# Fitting a nanobody to the helices of a TetR/AcrR regulator

How does a binder cover hydrophobic side chains when they sit among charged ones? The site considered here, on a TetR/AcrR family transcriptional regulator from Eubacteriales, is a largely helical surface where leucine and isoleucine lie beside lysine, arginine, aspartate and glutamate. Burying the first group is generally favorable, while burying the second is costly unless each charge finds a partner.

The target sequence is MIKKTFYNLPYEKRKRITDAIIKEFMERPNEKVSINRIIKTAEISRGSFYQYFDDKVDLIEIITKTMFDQSSSKAKEILKLSCGDLFAMYIKMFDYFGNYSSQKQTMKIMRNIVDSFKANDDLVSEYLKNRFNMALTNNEIYTMVDRQNLKFQDNDSVKCLIEILTQVLKNAIFDVFVAGSDREEVRFRLIKKIDIIKQGAVK

The starting nanobody sequence is QVQLQESGGGLVQAGGSLRLSCAASGSISSFNLIGWYRQAPGKQRELVAVISARQTNYADSVKGRFTISRDNAKNTVYLQMDSLRPEDTAVYYCNAFKSDKKISEYWGQGTQVTVSS

Co-folded model of the target and the binder:
Amino acid sequence: MIKKTFYNLPYEKRKRITDAIIKEFMERPNEKVSINRIIKTAEISRGSFYQYFDDKVDLIEIITKTMFDQSSSKAKEILKLSCGDLFAMYIKMFDYFGNYSSQKQTMKIMRNIVDSFKANDDLVSEYLKNRFNMALTNNEIYTMVDRQNLKFQDNDSVKCLIEILTQVLKNAIFDVFVAGSDREEVRFRLIKKIDIIKQGAVK
Amino acid sequence: QVQLQESGGGLVQAGGSLRLSCAASGSISSFNLIGWYRQAPGKQRELVAVISARQTNYADSVKGRFTISRDNAKNTVYLQMDSLRPEDTAVYYCNAFKSDKKISEYWGQGTQVTVSS
Repeated sequence: MIKKTFYNLPYEKRKRITDAIIKEFMERPNEKVSINRIIKTAEISRGSFYQYFDDKVDLIEIITKTMFDQSSSKAKEILKLSCGDLFAMYIKMFDYFGNYSSQKQTMKIMRNIVDSFKANDDLVSEYLKNRFNMALTNNEIYTMVDRQNLKFQDNDSVKCLIEILTQVLKNAIFDVFVAGSDREEVRFRLIKKIDIIKQGAVK
Repeated sequence: QVQLQESGGGLVQAGGSLRLSCAASGSISSFNLIGWYRQAPGKQRELVAVISARQTNYADSVKGRFTISRDNAKNTVYLQMDSLRPEDTAVYYCNAFKSDKKISEYWGQGTQVTVSS
């Protein structure tokens, strides 16, 4: 668990520590990540490090929390700009993940972590899979969906549709960043899968 | 196959105005979303303004300064850009999105807008 002492730090010191963690996870596979290098880069003591963090899972949470919060915020923005068109939103979200340096950096870190876990049952790998699902399926997006052309109008059905589309998006993103599949081919297949889902969901 | 062609870009001083046009080779009334993206050098392409059958929406950075509109009879979408700033300098792209039964997406070639300080 990330401790309150970390969140109570001045912004510049908190940012310096976060940047040091990001740099280490970007440059090395998860099993090669060194707390000693993080401490040196962040210019903190080992004692201070353990005042902030318990273990490596806490460090991964720092990296991934920012990414997932940004993704949730971006999804809301894109859905609003798409006039509540949920299907357009998921295609535009795929393009958002594929085309920019800040998300590309985070996805490279996630690829390094996932590639490090071969036939693994690691809690870190399972945490990352579940956190991505939660970031996009959480909360208020269902209130912003234009339901006029949907076969169903109830919140639970819309939430289920969001869950299905989020899984399709998640798999497409990991196909590009983990499996190394061609982005345009994955995008084409994403649209085909969304078209199939629309036949079941749209009047 | 629908083709989109942008026009109306150019050089303008800060505080000035430009009107972009996106002419479609087919009916624009069949599209669910039509809009404008822009891409500044070294930056991501970003959605600027969108028009649907029922509403218009704008990115926060342009709200109050840009206005999207359409003329279905001319199959044309317009972006009126007022109070232009140097940070509005970008290539502007028209995008049309149809999501009725099959998803179709079309892009124009882009038009350059340069705002000098």

All structures here are models, and it is computation, with no measurement, that decides whether a swap strengthens, weakens or maintains binding. Residues are numbered sequentially along each chain, without an antibody numbering scheme. Every swap is in the binder, and each variant is compared with the parent sequence, meaning the best design up to that point.

In the starting model, the binder's CDR1 and CDR2 loops lie near target Leu81, Ser82 and Cys83. CDR3 reaches target Ala88 and Ile91 and the helix running through Arg187 and Lys198, while framework residues add further contacts.

## The binder's loops around target Leu81 and Asp85

What does p.Tyr58Thr, in CDR2, do to binding? Predicted affinity increases, and this variant becomes the parent sequence. The binder's tyrosine only grazes target Leu81, and the threonine does the same. The large ring seems dispensable, but these contacts do not explain the gain.

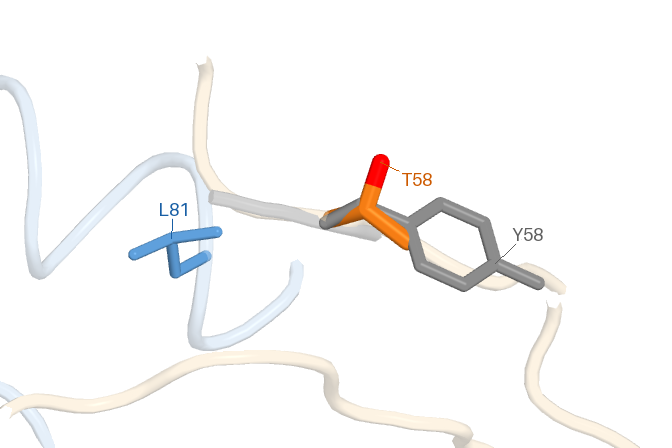
The p.Tyr58Thr swap beside target Leu81, with the old side chain in gray, the new one in orange and target residues in blue. Only one of the repeated predictions is pictured each time, with dashes for its possible hydrogen bonds; the description keeps to bonds found in a majority of the models.

How does p.Leu33His + p.Ser52Ala + p.Arg54Val + p.Ser99Val, spanning all three CDRs, fare? Predicted affinity decreases sharply, and the variant is dropped. In the parent, binder Leu33 rests against target Ser82, Cys83 and Asp85, and binder Ser52 against Cys83. The binder's Arg54 forms a salt bridge with target Asp146 and a hydrogen bond to Gln148, while its Ser99 side chain hydrogen-bonds to target Asp85. Valine can make none of those side-chain bonds. The variant cannot be placed reliably on the target, however, so no single swap can be blamed.

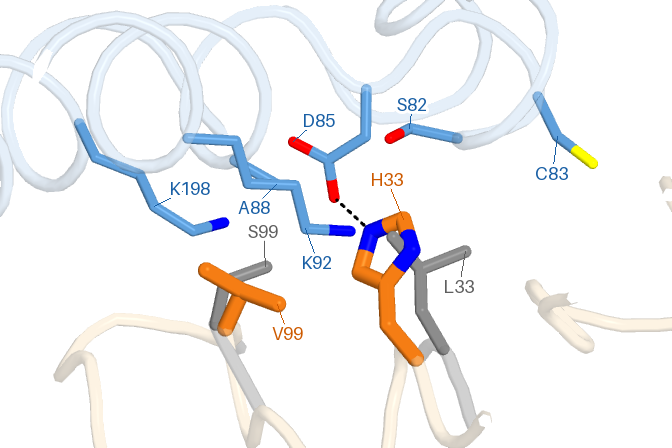
The p.Leu33His and p.Ser99Val swaps near target Ser82, Cys83, Asp85 and Lys198.

What follows from removing a CDR2 side chain with p.Asn57Gly? Predicted affinity increases, and the swap is carried forward. Binder Asn57 hydrogen-bonds to the backbone of target Lys80 and leans on Leu81, whereas glycine only brushes target Glu77, Leu81 and Tyr96.

The whole binder also shifts. Its Leu33 leaves target Cys83 and Asp85 for Leu81 and Lys92, its Tyr37 gains a hydrogen bond to target Asp95, and its Gln44 stops packing against target Asn99. Glycine's small size or backbone freedom may permit a better overall seating, worth more than the lost bond.

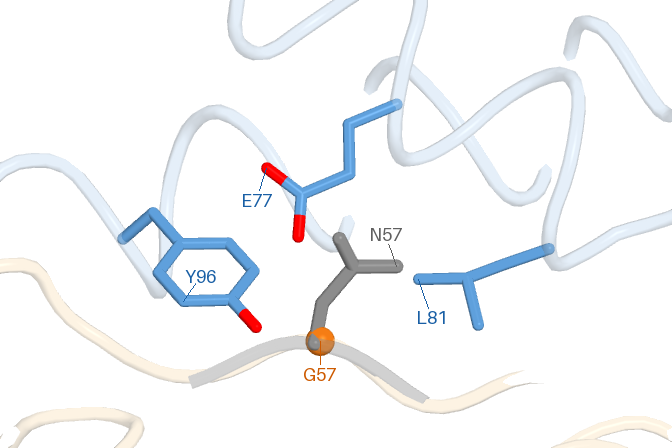
The p.Asn57Gly swap near target Glu77, Leu81 and Tyr96, with the earlier binder overlaid on the new pose.

What is the effect of p.Asn32Arg + p.Thr58Gln + p.Ala59Glu + p.Phe97Leu? The result is an increase in predicted affinity, and all four swaps enter the parent sequence. In CDR1, binder Asn32 has no lasting contact, but arginine reaches target Asp85 to form a salt bridge, lies against it and Ser82, and hydrogen-bonds to the Ser82 backbone. In CDR3, leucine covers the same target residues as phenylalanine: Ala88, Ile91 and Lys92. Binder positions 58 and 59 lose their faint contacts.

In the framework, binder Arg45 gains a backbone hydrogen bond to target Arg183, and binder Lys63 pairs with target Glu77 while approaching the like-charged Lys74. The new charge pair at Asp85 is a plausible source of the gain, but the four swaps share the credit.

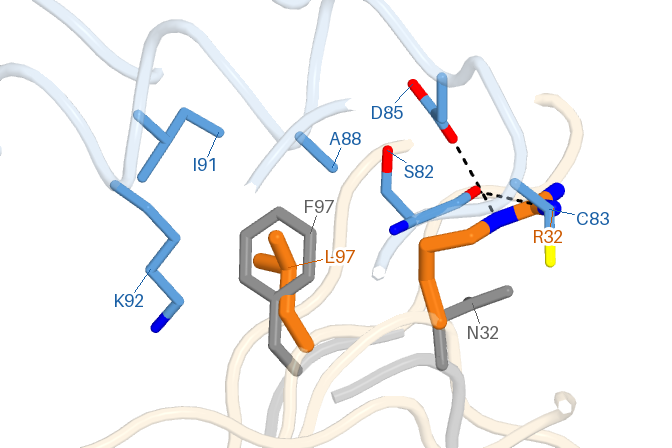
The p.Phe97Leu and p.Asn32Arg swaps among target Ser82, Asp85, Ala88, Ile91 and Lys92.

## CDR3 and CDR1 across the target's helices

How does a polar side chain do in CDR3, with p.Ile103Thr? Predicted affinity is about the same, so the parent stays. Binder Ile103 nestles against target Ile91, Ile194, Asp195 and Lys198, with a backbone hydrogen bond to Asp195. Threonine keeps that bond, packs against target Ile191 instead, and adds hydrogen bonds to Asp195 and Lys198. Elsewhere, binder Lys101 meets target Lys203, and binder Arg32 loses its packing with target Ser82. In this mixed pocket, polar bonds apparently offset the lost hydrophobic contact.

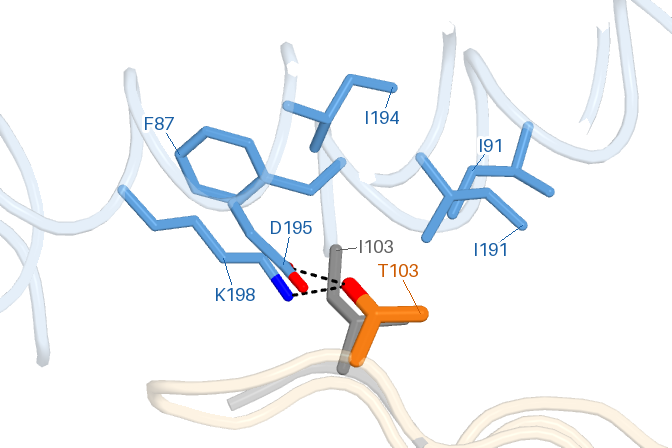
The p.Ile103Thr swap among target Ile91, Ile191, Ile194, Asp195 and Lys198.

What happens with p.Leu33Tyr + p.Asn95Leu + p.Ser99Pro + p.Asp100Asn? A large decrease in predicted affinity rules the variant out. It yields no trustworthy model of the complex, so only the parent's contacts offer clues. Tyrosine adds bulk where binder Leu33 fits against target Leu81, Ser82 and Lys92. Leucine cannot reproduce the hydrogen bond from binder Asn95 to target Lys92. Proline removes the hydroxyl of binder Ser99, a residue bonded to target Asp85 and Lys198, and may distort the neighboring backbone, where binder Asp100 also bonds to Lys198. Any of these could contribute.

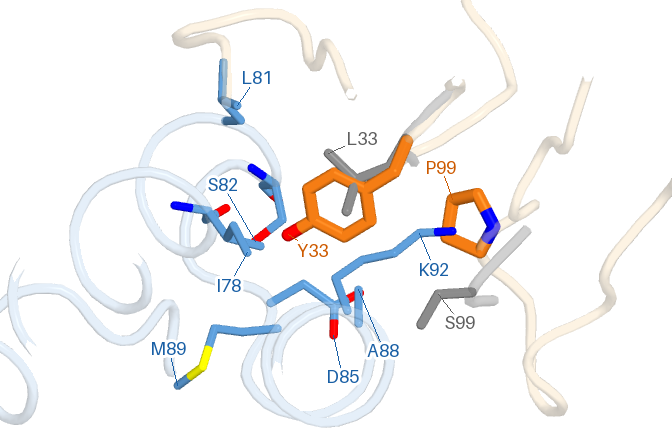
The p.Leu33Tyr and p.Ser99Pro swaps, overlaid on the parent's pose, near target Leu81, Ser82, Asp85 and Lys92.

Where does p.Leu33Thr + p.Ser99Thr + p.Lys102Gln + p.Ile103Val lead? Predicted affinity decreases steeply, and none of the swaps is kept. Binder Thr33 still touches target Ser82 but no longer covers Leu81 or Lys92. Binder Val103 keeps target Ile91 and Asp195 and gains Ile191, but loses Ile194 and Lys198. The binder's Thr99 retains hydrogen bonds to target Asp85 and Lys198, and its Gln102 settles against target Asp195, which the lysine only skims.

Binder Ser52 also loses its packing with target Leu81, and binder Lys63 its salt bridge to target Glu77. Poorer cover of Leu81 is one possible cause, although the swaps are not separated.

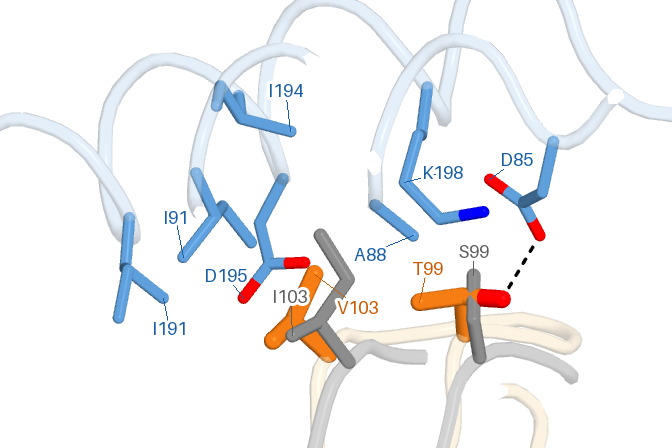
The p.Ile103Val and p.Ser99Thr swaps near target Asp85, Ile91, Ile194, Asp195 and Lys198.

## The ends of CDR3, facing target Lys92 and Arg187

What does p.Asn95Ile do by itself at the base of CDR3? Predicted affinity decreases greatly, and asparagine stays. No dependable pose emerges. In the parent, binder Asn95 hydrogen-bonds to target Lys92, and a branched hydrocarbon would crowd that lysine without offering its charge a partner. This inference also fits the earlier variant carrying leucine here.

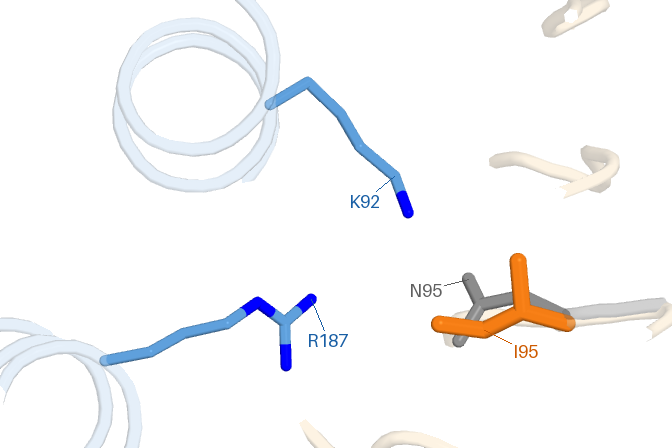
The p.Asn95Ile swap, overlaid on the parent's pose, near target Lys92 and Arg187.

How does binding respond to p.Glu105Gln, toward the other end of CDR3? Predicted affinity shows a large decrease, and the swap is discarded. Binder Glu105 forms a salt bridge with target Arg187. Glutamine has almost the same shape but no charge, and the complex can no longer be modelled with confidence. This suggests that the negative charge itself matters.

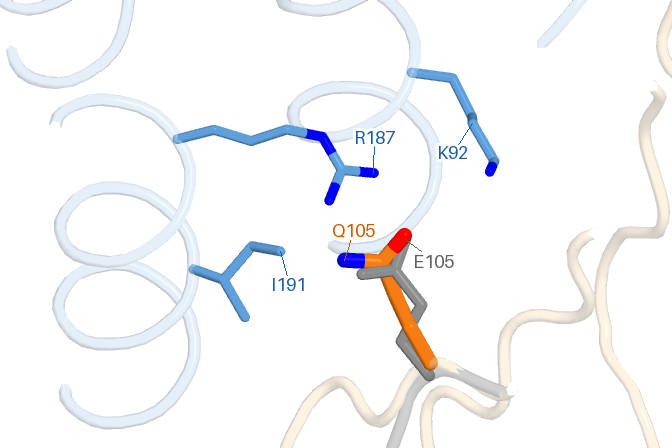
The p.Glu105Gln swap, overlaid on the parent's pose, near target Lys92, Arg187 and Ile191.

## The loops between target Ser82 and Gln199

What comes of p.Arg32Tyr + p.Leu33Pro + p.Lys101Arg + p.Ile103Ala? Predicted affinity decreases drastically, leaving the parent in place. With no reliable pose, the explanation is tentative. Tyrosine cannot form binder Arg32's salt bridge to target Asp85, proline constrains CDR1 where Leu33 covers target Leu81, and alanine leaves much of binder Ile103's pocket empty. Binder Lys101 only skirts the target around Lys198 and Val202, so its conservative swap is the least obvious suspect.

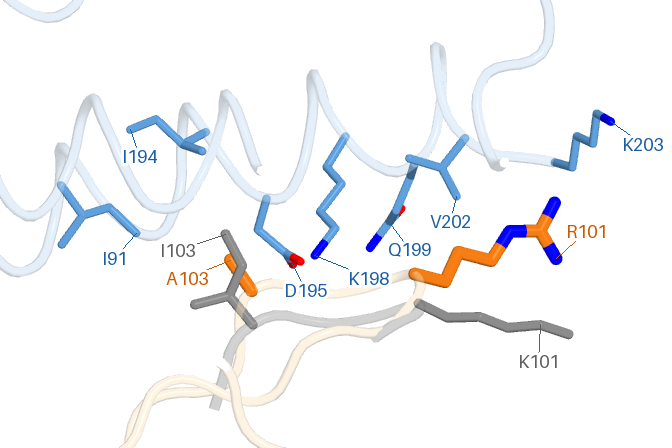
The p.Ile103Ala and p.Lys101Arg swaps near target Ile91, Ile194, Lys198, Val202 and Lys203.

What does an aromatic ring do in CDR3, with p.Lys102Tyr? Predicted affinity holds roughly steady, and the swap is not adopted. Binder Lys102 makes only glancing contact with target Asp195, Lys198 and Gln199, while tyrosine lies against Gln199. That contact seems too peripheral to add much.

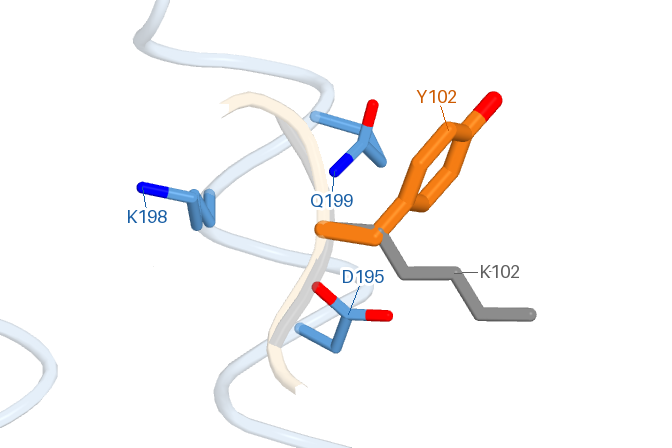
The p.Lys102Tyr swap beside target Asp195, Lys198 and Gln199.

How does p.Arg32Lys + p.Leu33His + p.Ser99Val + p.Lys101Arg compare with the parent? It brings a steep decrease in predicted affinity and is set aside. Binder His33 hydrogen-bonds to target Asp85 and touches Ser82 and Ala88, but gives up Leu81 and Lys92. Binder Lys32 makes no salt bridge, merely brushing target Asp85 and Asn149. The binder's Val99 touches target Asp85 and Lys198 without serine's hydrogen bonds, while its Arg101 bonds to the backbone of target Lys203.

Binder Leu47 also loses contacts with target Asp95 and Asn99, as does binder Ser52 with target Leu81. The new bonds apparently cannot repay these scattered losses, which cannot be assigned to one swap.

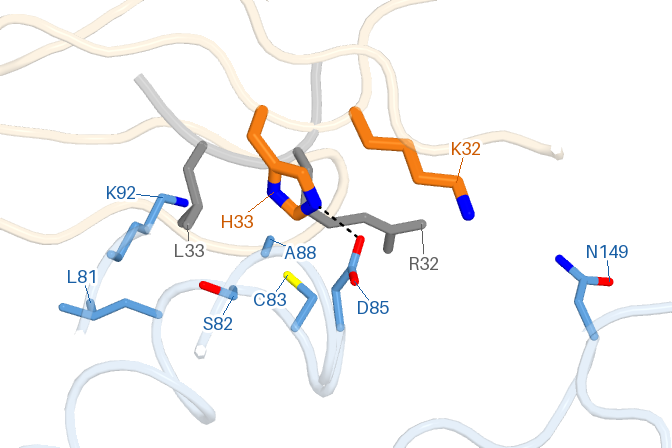
The p.Leu33His and p.Arg32Lys swaps near target Leu81, Ser82, Asp85, Lys92 and Asn149.

## CDR3 along the helix bearing target Arg187 and Ile191

What results from a flexible nonpolar side chain, with p.Glu105Met? Predicted affinity decreases, so glutamate remains. The binder's methionine lies against target Arg187 and Ile191 but cannot form the salt bridge. Binder Ile103 gains contact with target Ile191, among other small additions, while binder Lys63 loses its pairing with target Glu77. The loss is milder than with glutamine, perhaps because hydrophobic packing partly compensates for the missing charge.

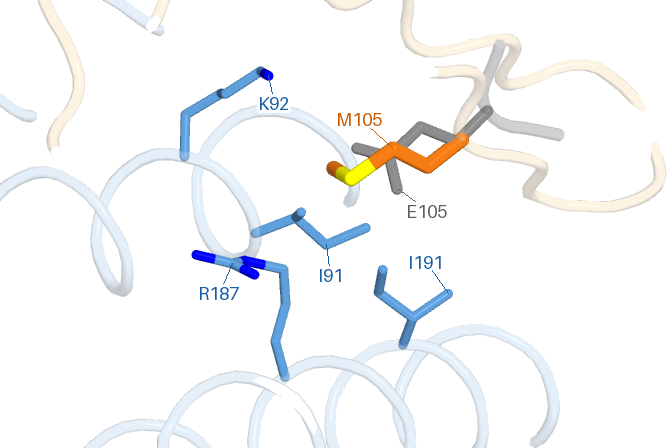
The p.Glu105Met swap near target Ile91, Lys92, Arg187 and Ile191.

And p.Ser104Thr, one position earlier? Predicted affinity is essentially unchanged, and the parent keeps its serine. Neither binder side chain makes a persistent contact with the target, so the extra methyl group probably has little to act on.

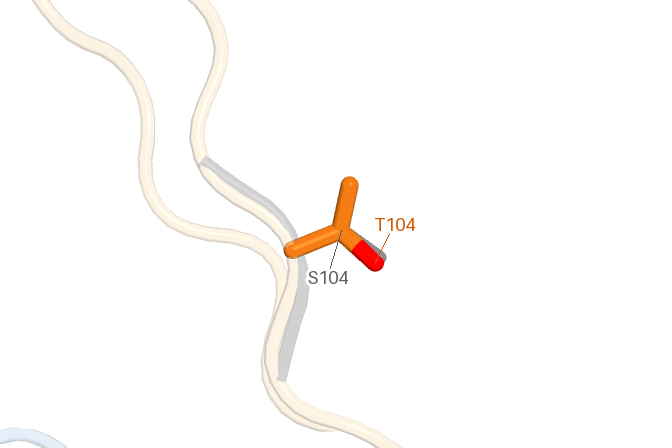
The p.Ser104Thr swap, with no target residue near enough to draw.

What does a branched side chain do, with p.Glu105Leu? Predicted affinity decreases, and the variant is not retained. Binder Leu105 and Ile103 both pick up target Ile191, but the salt bridge to Arg187 is gone. So are the bridges from binder Arg45 to target Glu184 and from binder Lys63 to target Glu77, although Arg45 escapes the like charge of Arg187. As with methionine, packing seems only a partial substitute for the acid.

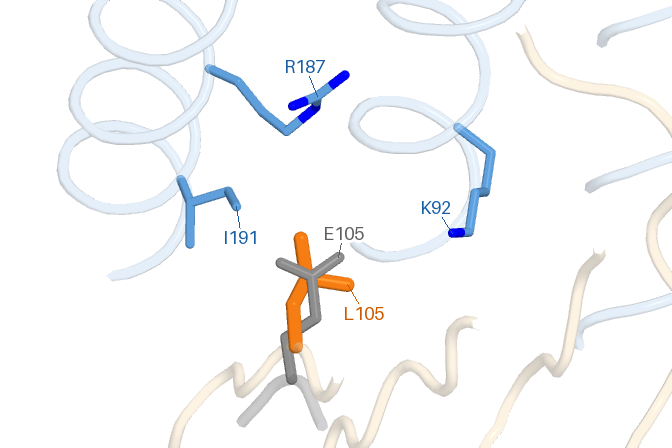
The p.Glu105Leu swap near target Lys92, Arg187 and Ile191.

How does the larger side chain of p.Ile103Tyr fare? There is a decrease in predicted affinity, and isoleucine stays. The binder's tyrosine reaches target Phe87 and Ala88 and hydrogen-bonds to Asp85 and the Ala88 backbone. It keeps target Ile91, Lys198 and the backbone bond to Asp195, but stops packing against Ile194 and Asp195. Binder Arg45 also loses its salt bridge to target Glu184. Since the smaller threonine is tolerated, the ring may be too bulky to leave the rest of the interface undisturbed.

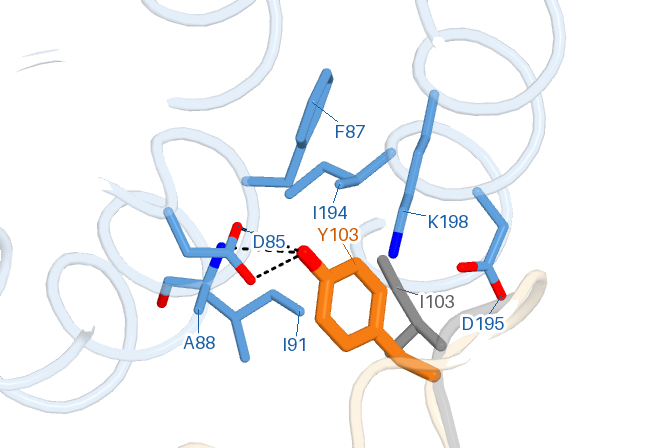
The p.Ile103Tyr swap among target Asp85, Phe87, Ala88, Ile91, Ile194 and Lys198.

## CDR1 beside target Asp85

What does p.Arg32Lys do alone? Predicted affinity stays about level, and the parent is unchanged. Lysine preserves the binder's salt bridge to target Asp85 and its packing against Ser82 and Asp85, losing only the hydrogen bond to the Ser82 backbone. That bond appears dispensable, and this swap is unlikely to account by itself for the decrease in the earlier combination containing it.

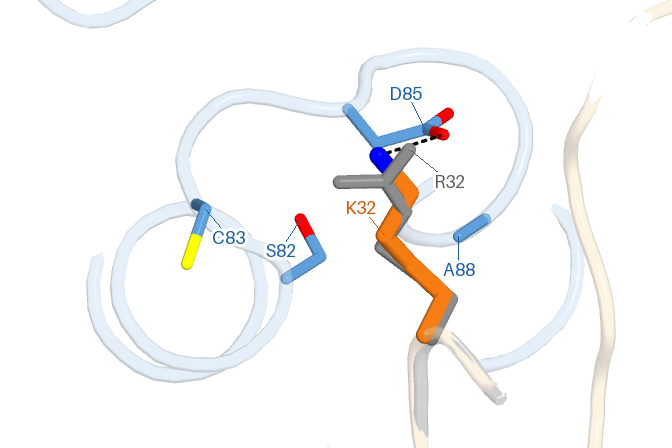
The p.Arg32Lys swap near target Ser82, Cys83, Asp85 and Ala88.

## The whole interface

The best design carries p.Asn32Arg + p.Asn57Gly + p.Tyr58Gln + p.Ala59Glu + p.Phe97Leu relative to the start. Its predicted affinity is far higher, and its interface is modelled with confidence.

Its sequence is QVQLQESGGGLVQAGGSLRLSCAASGSISSFRLIGWYRQAPGKQRELVAVISARQTGQEDSVKGRFTISRDNAKNTVYLQMDSLRPEDTAVYYCNALKSDKKISEYWGQGTQVTVSS

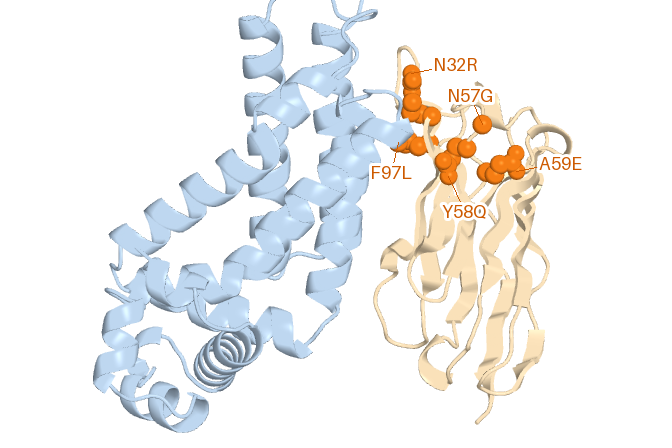
The final complex, with the target in pale blue, the binder in pale orange and the side chains that differ from the start as orange spheres.

The predictions most clearly favor two polar partners in CDR3: an acid at binder position 105 for target Arg187, and the hydrogen-bonding Asn95 for target Lys92. Target Asp85 is met by binder Ser99 and a positive side chain at 32, where arginine and lysine do about equally well.

Between these partners, the models favor compact packing. Binder Leu33 covers target Leu81, binder Leu97 covers target Ala88 and Ile91, and isoleucine or threonine at binder position 103 suits the pocket beside target Asp195 and Lys198. Glycine at binder position 57 is preferred to asparagine, in a pose where framework Tyr37, Arg45, Leu47 and Lys63 also engage the target. Binder positions 102 and 104 tolerate the swaps tried.

The predictions disfavor removing the charge at binder position 105, putting a hydrophobic side chain at 95, or placing tyrosine at 103. Binder Leu33 and Ser99 are also best kept, with less certainty: every variant altering them is predicted to bind far more weakly, but each carries other swaps too.